The target is PtsN, a PTS IIA-like nitrogen-regulatory protein from Alkalibacterium, and the binder is a 67-residue minibinder that meets it with two helices.

Target sequence: MDLNQPSIYASVAVEVKGSKKDVLQTVIEEVRDKSGSVFDASEVLKEVLEREALSTTGFGNGFAIPHGKSSDLSDPLVAVVKLADPVEWEAMDDEQVDILIMLIVPKEGGAQSHLKLLSQLSYNLMDEEIQNYLRKAESNEDLVSVVSGIFSGR
Starting binder sequence: MSEGSGESEEERREREIEELLEEAEEAVEKYKELVEKNKGGPQSRNVKFAKFLMKMVFEEILSYLLQ

A model of the two together, with the target as the first chain:
């Protein structure tokens, strides 16, 4: 594992009934479980919702980058999720969202990695080819491969 | 330095600010690259997306600087 890369977890065809909050709760609980419970899901949900309340992370074309902080993490982690059905996100282009790339970072000492990872993610998600790879992905492994490429600088 | 080889709290804070400013400089450079990549095409939509993503990055930078 590269010390400068986050842990990446992926889920395809995630089914959630409800609102943006229900989606975020489900995704956070699933990544908490996949990570071996390395963070408190209630804390992370609160932090992510507080960030979303300031301004949407739905930047367009069906994508959102929800992000927040954890008191329990020492290293950042990323969850890339494709929803089975799109959900309302108040995205800047008024379209619904079906692809989430969630960033969870340490609350203490995580500022530099937070900004670096968010910047790398934001820059690469404007690339239409990268968006297409994410949309074509049919397995968790495909999602992880694309997102790993974003953070490794390939 | 009173207690050994570690950083004082003031030195740690100065280093953290320097690191945040370095990330802000890198964010500006990425924004310039996004604008350049979207030159010559339908500019308003791609520029809106680039502005929105850059705004998001700078909001987090400011959040850390102001805490």
């Amino acid at each position: 594992m590269d010390l400068n890369q986050p842990s990446i977890y992926a889920s395809v065809a995630v089914e959630v009934k409800g609102s943006k909050k229900d989606v975020l709760q489900t995704v956070i609980e699933e990544v908490r479980d996949k990570s071996g419970s390395v963070f408190d899901a209630s804390e992370v949900l609160k932090e992510v919702l507080e960030r979303e309340a300031l301004s949407t992370t739905g930047f367009g074309n069906g994508f959102a980058i929800p992000h927040g902080k954890s008191s329990d993490l020492s290293d950042p982690l990323v969850a890339v999720v494709k929803l089975a059905d799109p959900v309302e996100w108040e995205a800047m282009d008024d379209e619904q969202v079906d692809i989430l790339i969630m960033l969870i970072v340490p609350k203490e000492g995580g500022a530099q990695s937070h900004l670096k990872l968010l910047s790398q993610l934001s820059y690469n998600l404007m690339d239409e080819e990268i968006q297409n790879y994410l949309r074509k992905a049919e397995s968790n492994e495909d999602l992880v491969s694309v997102v790993s490429g974003i953070f490794s600088g390939r | 330095m009173s207690e050994g080889s570690g950083e004082s709290e003031e030195e740690r804070r100065e280093r953290e600010i320097e690191e945040l400013l370095e990330e802000a400089e890198e964010a500006v450079e990425k924004y310039k690259e996004l604008v350049e990549k979207n030159k010559g095409g339908p500019q308003s939509r791609n520029v809106k997306f680039a502005k929105f993503l850059m705004k998001m990055v700078f909001e987090e930078i400011l959040s850390y600087l102001l805490q």

Everything said here about structure or binding comes from computed predictions; nothing has been measured at the bench.

The site first. On the target, most of the contact surface is a helical stretch from A111 to M126, with L115, L118, Y123 and M126 supplying much of the greasy area. Beside it sit R51, the strand residue H67, and loop residues including F59, G60, N61, M92 and D93.

On the binder, helix 1 lays E19, L20, E23, K30 and L34 along the target's helical stretch. E33 also hydrogen-bonds to Y123. Helix 2 brings F49, F52 and L53 to the loops and M126, while M56 sits among T57, I65, H67 and L118. Further along, E59 and E60 both form salt bridges with R51, and Y64 reaches A111, H114 and L115.

Each candidate below is compared with the template, meaning the best design so far.

## M56G

With M56G in place, the target is predicted to be engaged better than by the starting design. M56 is on binder helix 2, where its long side chain contacts target T57, I65, H67 and L118. Glycine has no side chain, and all that remains is a faint touch on F59 and L118.

So the local contacts alone don't explain the gain. What does change is the pose: the binder shifts, E16 now meets Q112, E26 meets Y123, and K30 adds M126. In exchange, E19 and E23 leave Q112, and F49 leaves M92. My inference is that losing the bulk at 56 lets the binder settle differently. M56G is carried forward and becomes the template.

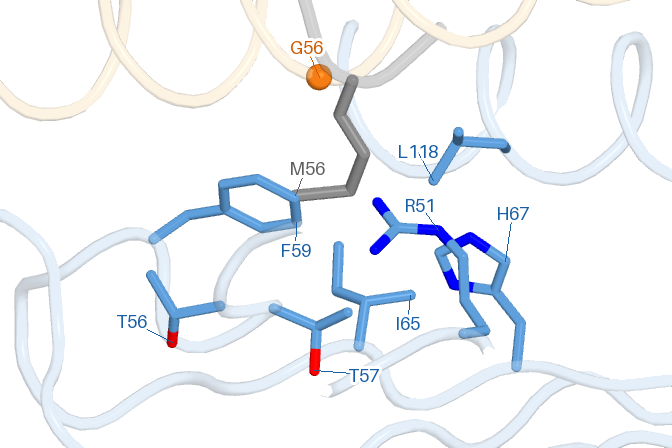
Close-up of M56G, with the old side chain in gray, the new one in orange and target residues R51, T56, T57, F59, I65, H67 and L118 in blue. Dashes in these pictures mark polar contacts in a single prediction; the text follows the consensus of the predictions, so the two can differ.

## F52Y/E60D

F52Y/E60D likely makes the binder neither tighter nor looser than the template, as far as the model can tell. Both positions are on helix 2. F52 lies against target F59, M92 and D93, and tyrosine keeps all three contacts. E60 pairs with R51 and hydrogen-bonds to H67; aspartate keeps both and adds a hydrogen bond to H114, though it loses touch with L115.

The likely reason is that both swaps are conservative: one ring for another, one acid for another. The template stays as it was.

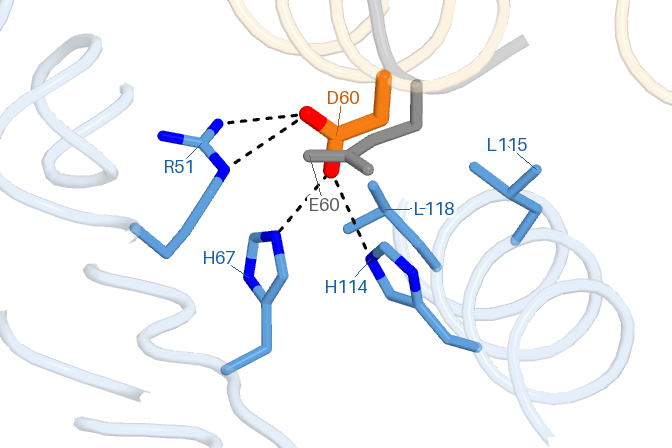
Close-up of E60D, with target residues R51, H67, H114, L115 and L118.

## E23S/F52L

Predicted annotation for E23S/F52L: affinity-neutral. E23, on helix 1, rests against target S119 in the template, and the shorter serine only grazes it. At 52, leucine still covers F59 and M92 but lets go of D93. Elsewhere, R45 picks up a hydrogen bond to N61, and E60 picks up one to H114.

Those new contacts may offset the small losses, but with two mutations at once that can't be pinned down. The template is unchanged.

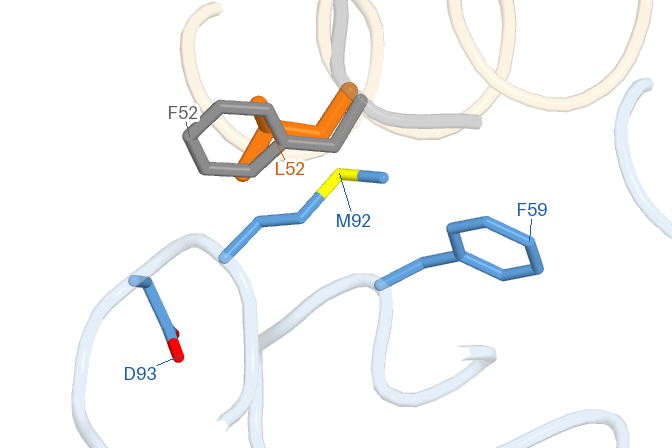
Close-up of F52L, with target residues F59, M92 and D93.

## E16R

Quick pass on E16R: it seems to hurt binding badly, by prediction. E16 is on helix 1 and touches target Q112 in the template. With arginine there, the model finds no placement it can trust, so there are no new contacts to read.

Q112 is uncharged, so that one contact doesn't account for such a large drop. The mutation does reverse the charge, though, and target K116 is in the same neighborhood, so repulsion is a plausible contributor. The template keeps E16.

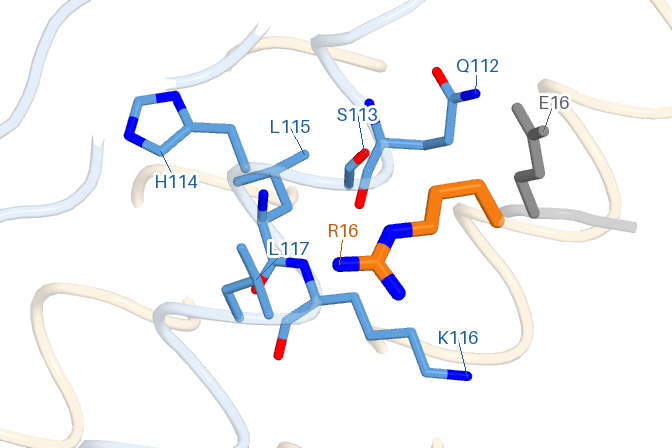
Close-up of E16R, laid onto the earlier design's pose, with target residues Q112, S113, H114, L115, K116 and L117.

## K30N

When K30N is introduced, the predicted complex with the target is far weaker. K30 is on helix 1, and its long side chain lies along target Y123, M126 and D127. Asparagine is shorter and carries no charge, and the model loses its confident placement of the binder.

Lysine can offer D127 an opposite charge while its carbon chain covers Y123 and M126. Asparagine probably can't do either job as well. K30 stays in the template.

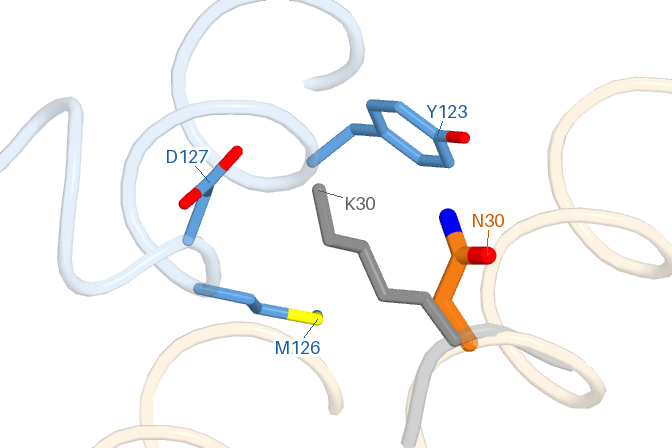
Close-up of K30N, laid onto the earlier design's pose, with target residues Y123, M126 and D127.

## A50V/K55P

With A50V/K55P in place, the target is engaged much worse than by the template, according to the prediction. Both residues are on helix 2: A50 is a small side chain against target M126, and K55 lies against M92. The double mutant gives no dependable pose.

Proline in the middle of a helix usually disrupts it, which makes K55P an obvious suspect. Valine also adds bulk at 50, and this candidate can't separate the two. Neither mutation is kept.

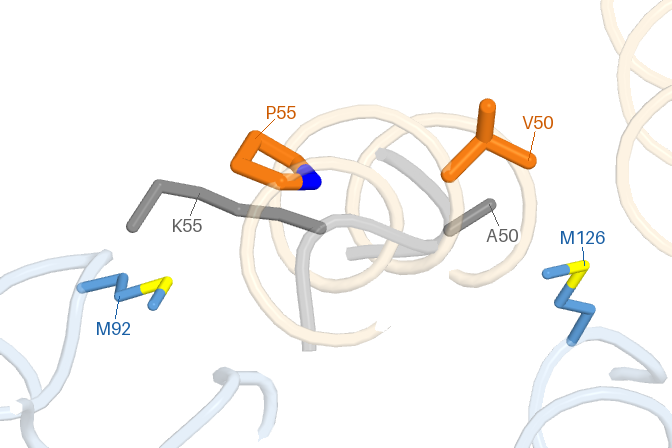
Close-up of A50V and K55P, laid onto the earlier design's pose, with target residues M92 and M126.

## K30V

K30V likely makes for a much looser binder than the template, again by prediction. This is the same helix 1 position as K30N, with the same target neighbors: Y123, M126 and D127. Valine is greasy where asparagine is polar, yet the model again can't place the binder with confidence.

The two replacements differ in polarity but share two things: both are shorter than lysine and neither is charged. That points to lysine's length, its charge, or both. K30 remains.

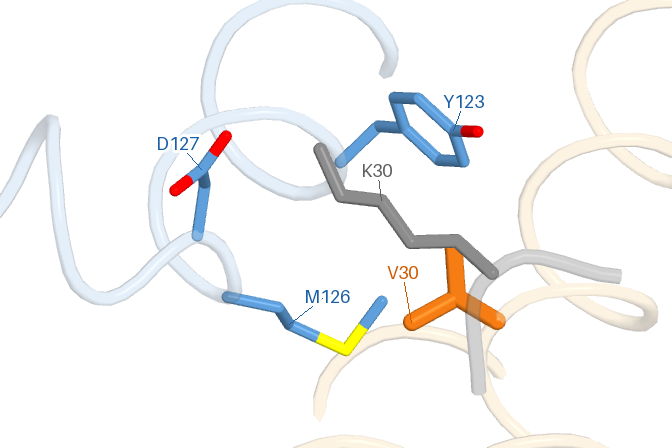
Close-up of K30V, with target residues Y123, M126 and D127.

## Y31Q/V57Y

Predicted annotation for Y31Q/V57Y: strongly affinity-reducing. Y31, on helix 1, makes only slight contact with target M126. V57, on helix 2, sits against S119. With both changed, the interface no longer resolves into a reliable pose.

Tyrosine is much larger than valine, so crowding at 57 is a reasonable guess. Still, Y31Q comes along with it, and the blame can't be divided. The template is untouched.

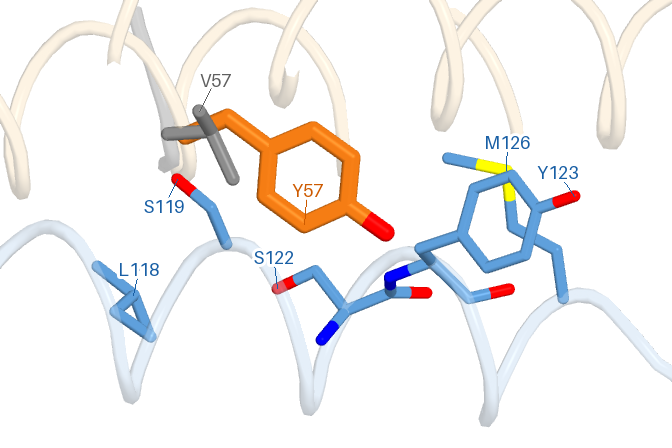
Close-up of V57Y, laid onto the earlier design's pose, with target residues L118, S119, S122, Y123 and M126.

## E23D/N46E

Quick pass on E23D/N46E: it seems binding-neutral in the model. At 23, on helix 1, aspartate keeps the negative charge and makes light contact with target K116 and S119. The change at 46, on helix 2, looks more serious. N46 hydrogen-bonds to the backbone of M126 and to Q131, and it also touches E128. Glutamate loses those hydrogen bonds and places a negative charge near the negative E128.

On charge alone I would expect a penalty, and the contacts don't show why none appears. The template carries on with E23 and N46.

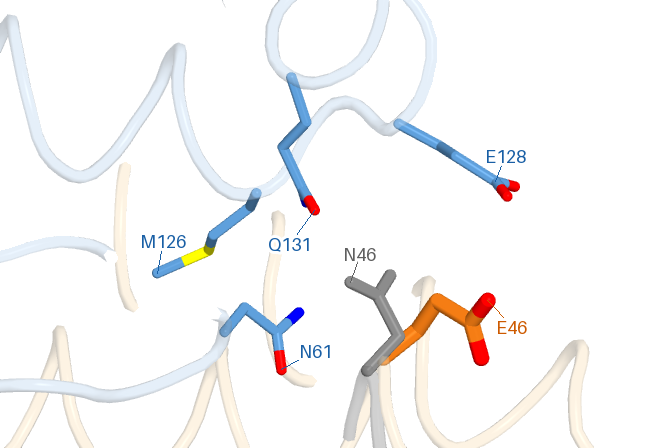
Close-up of N46E, with target residues N61, M126, E128 and Q131.

## A50V/V57I

When A50V/V57I is introduced, the complex with the target is predicted to be far weaker. Both are helix 2 positions, with A50 against target M126 and V57 against S119. Each mutation adds only a little greasy bulk, but the model loses its confident pose.

A tight fit around these two side chains would explain it, though which one matters more is not resolved. The template keeps both originals.

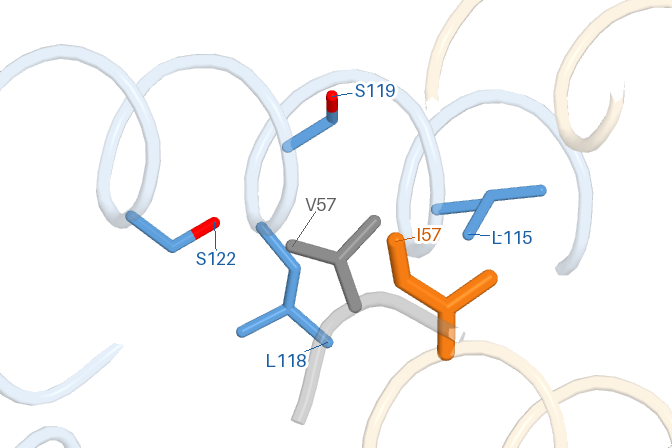
Close-up of V57I, with target residues L115, L118, S119 and S122.

## F52N

With F52N in place, the target is engaged about as well as by the template, on the model's reading. This one is a single mutation, so it speaks directly to position 52 on helix 2. The phenylalanine contacts F59, M92 and D93. Asparagine stays near F59 and M92, drops D93, and its side chain hydrogen-bonds to the backbone of F59.

That new polar contact may make up for the lost ring. F52 stays in the template.

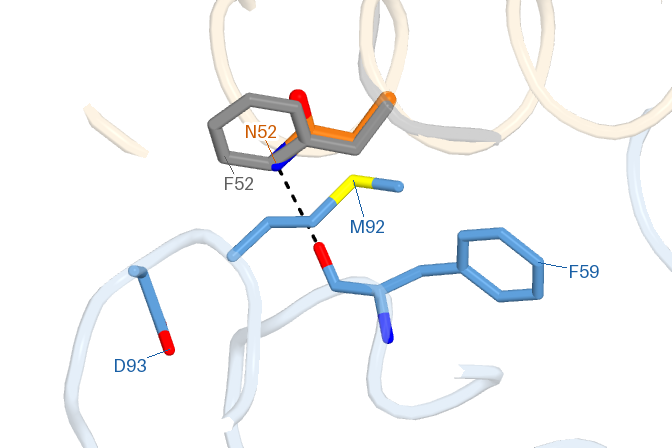
Close-up of F52N, with target residues F59, M92 and D93.

## E60D

E60D likely makes the binder neither tighter nor looser than the template, by prediction. Here the helix 2 acid is tested alone. Aspartate holds the salt bridge with target R51 and the hydrogen bond to H67, and still touches L118, while the contact with L115 goes. R45 also gains a hydrogen bond to N61.

Keeping the negative charge opposite R51 is probably what matters, and aspartate does that. The template still carries E60.

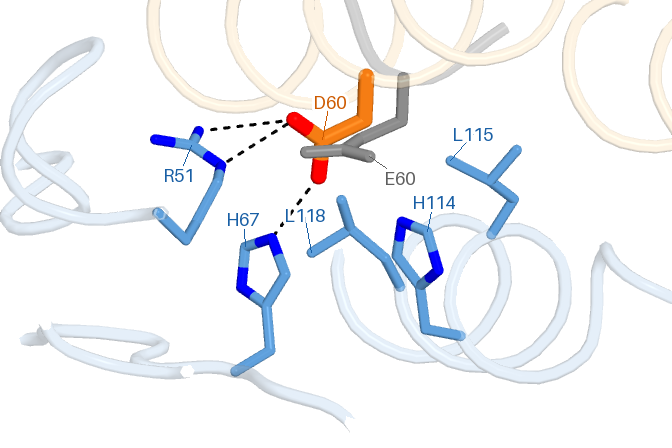
Close-up of E60D, with target residues R51, H67, H114, L115 and L118.

## R45T/E59S

Predicted annotation for R45T/E59S: affinity-neutral. R45, at the start of helix 2, only grazes target N61, and threonine does the same. E59 hydrogen-bonds to S55, and serine holds no steady contact with the target. N46 also loses its contact with E128.

These look like edge contacts that the modelled complex can spare, at least in this combination. The template does not change.

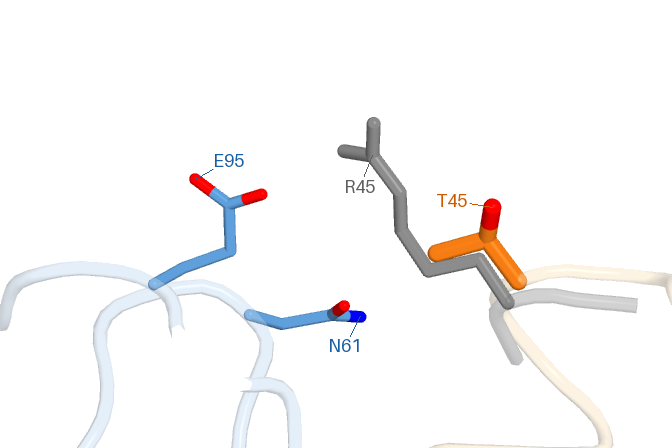
Close-up of R45T, with target residues N61 and E95.

## F49L/I61W

Quick pass on F49L/I61W: it seems to hurt binding severely in the model. On helix 2, F49 is surrounded by target F59, G60, N61, F63, L125 and Q131, while I61 makes slight contact with L115. With both mutated, no trustworthy pose comes back.

Leucine gives up the aromatic ring in a well-filled spot, and tryptophan adds a lot of bulk at 61. Either could be responsible. F49 and I61 stay.

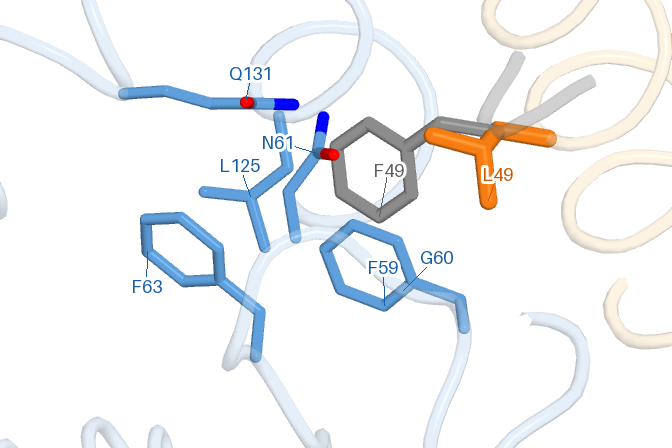
Close-up of F49L, with target residues F59, G60, N61, F63, L125 and Q131.

## N46S/A50I

When N46S/A50I is introduced, the predicted complex with the target is far weaker. Both are on helix 2. N46 hydrogen-bonds to the M126 backbone and to Q131, and A50 rests against M126. The model can't settle the altered binder on the site.

Isoleucine is much bulkier than alanine, so a clash near M126 is plausible, but the serine change could contribute too. The template stands.

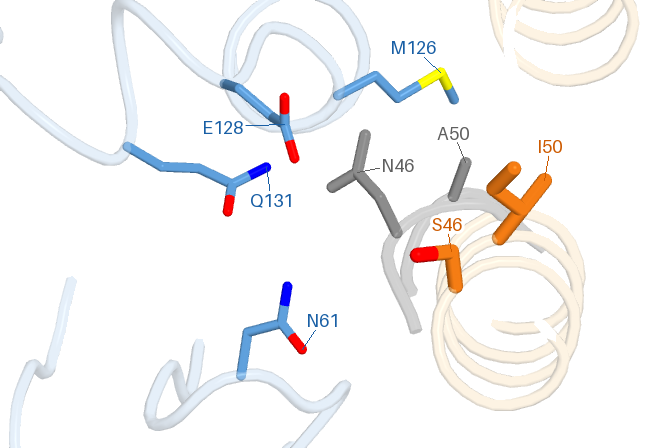
Close-up of N46S and A50I, laid onto the earlier design's pose, with target residues N61, M126, E128 and Q131.

## E26R/A27L

With E26R/A27L in place, the target is predicted to be engaged far better than by the template. Both are on helix 1. E26 already touches target Y123, and arginine keeps that contact. A27 barely reaches Y123 and M126, whereas leucine covers both and adds S122. E23 also gains a hydrogen bond to S119, and R45 gains one to N61.

The larger greasy side chain at 27 is a likely contributor, since it covers more of a largely apolar patch. E26R has not been tested apart from it, so the credit stays shared. Both mutations are carried forward.

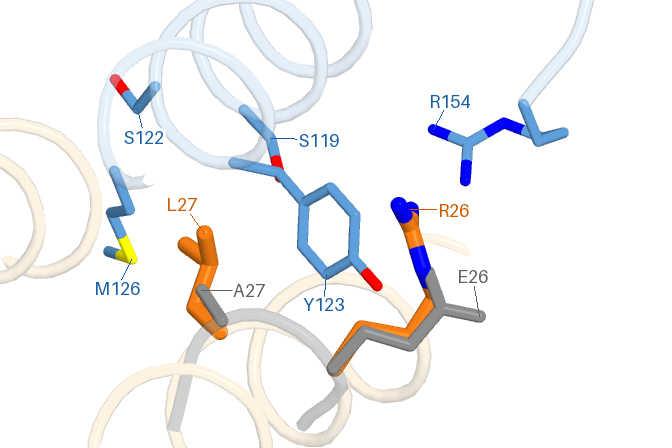
Close-up of A27L and E26R, with target residues S119, S122, Y123, M126 and R154.

## Where it ends up

The overall best design is the starting binder plus M56G, E26R and A27L, and it is predicted to bind far better than the start.

Final binder sequence: MSEGSGESEEERREREIEELLEEAERLVEKYKELVEKNKGGPQSRNVKFAKFLMKGVFEEILSYLLQ

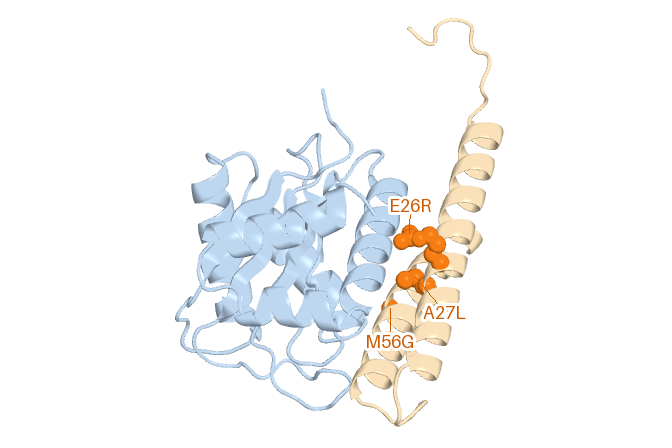
The whole final complex, with the target in pale blue, the binder in pale orange and the side chains that differ from the start as orange spheres.

## What this target wants from a binder

On helix 1, the predictions favor a long, positively charged side chain at 30, which spans target Y123 and M126 and forms a salt bridge with D127 in the final model. Both shorter, uncharged replacements fail there. They also favor keeping the acid at 16, although arginine is the only alternative tried. Leucine at 27, over S122, Y123 and M126, looks valuable, with the caveat that it arrives together with E26R.

On helix 2, an acid at 60 suits R51 and H67, and aspartate serves about as well as glutamate. Position 52 is forgiving: asparagine alone is neutral, and tyrosine and leucine are neutral within pairs. Position 56 does better with glycine than methionine, apparently through a shift in pose.

The predictions advise against adding bulk at 50 or 57. Every candidate that does so fares far worse, but always with a second mutation present, so this is a strong suspicion and not an isolated result. The same doubt covers replacing F49, which fills the spot between F59 and F63, and putting proline at 55. Positions 23, 45 and 59 look tolerant in the pairs tried, so they are less likely to be where the interface is won or lost.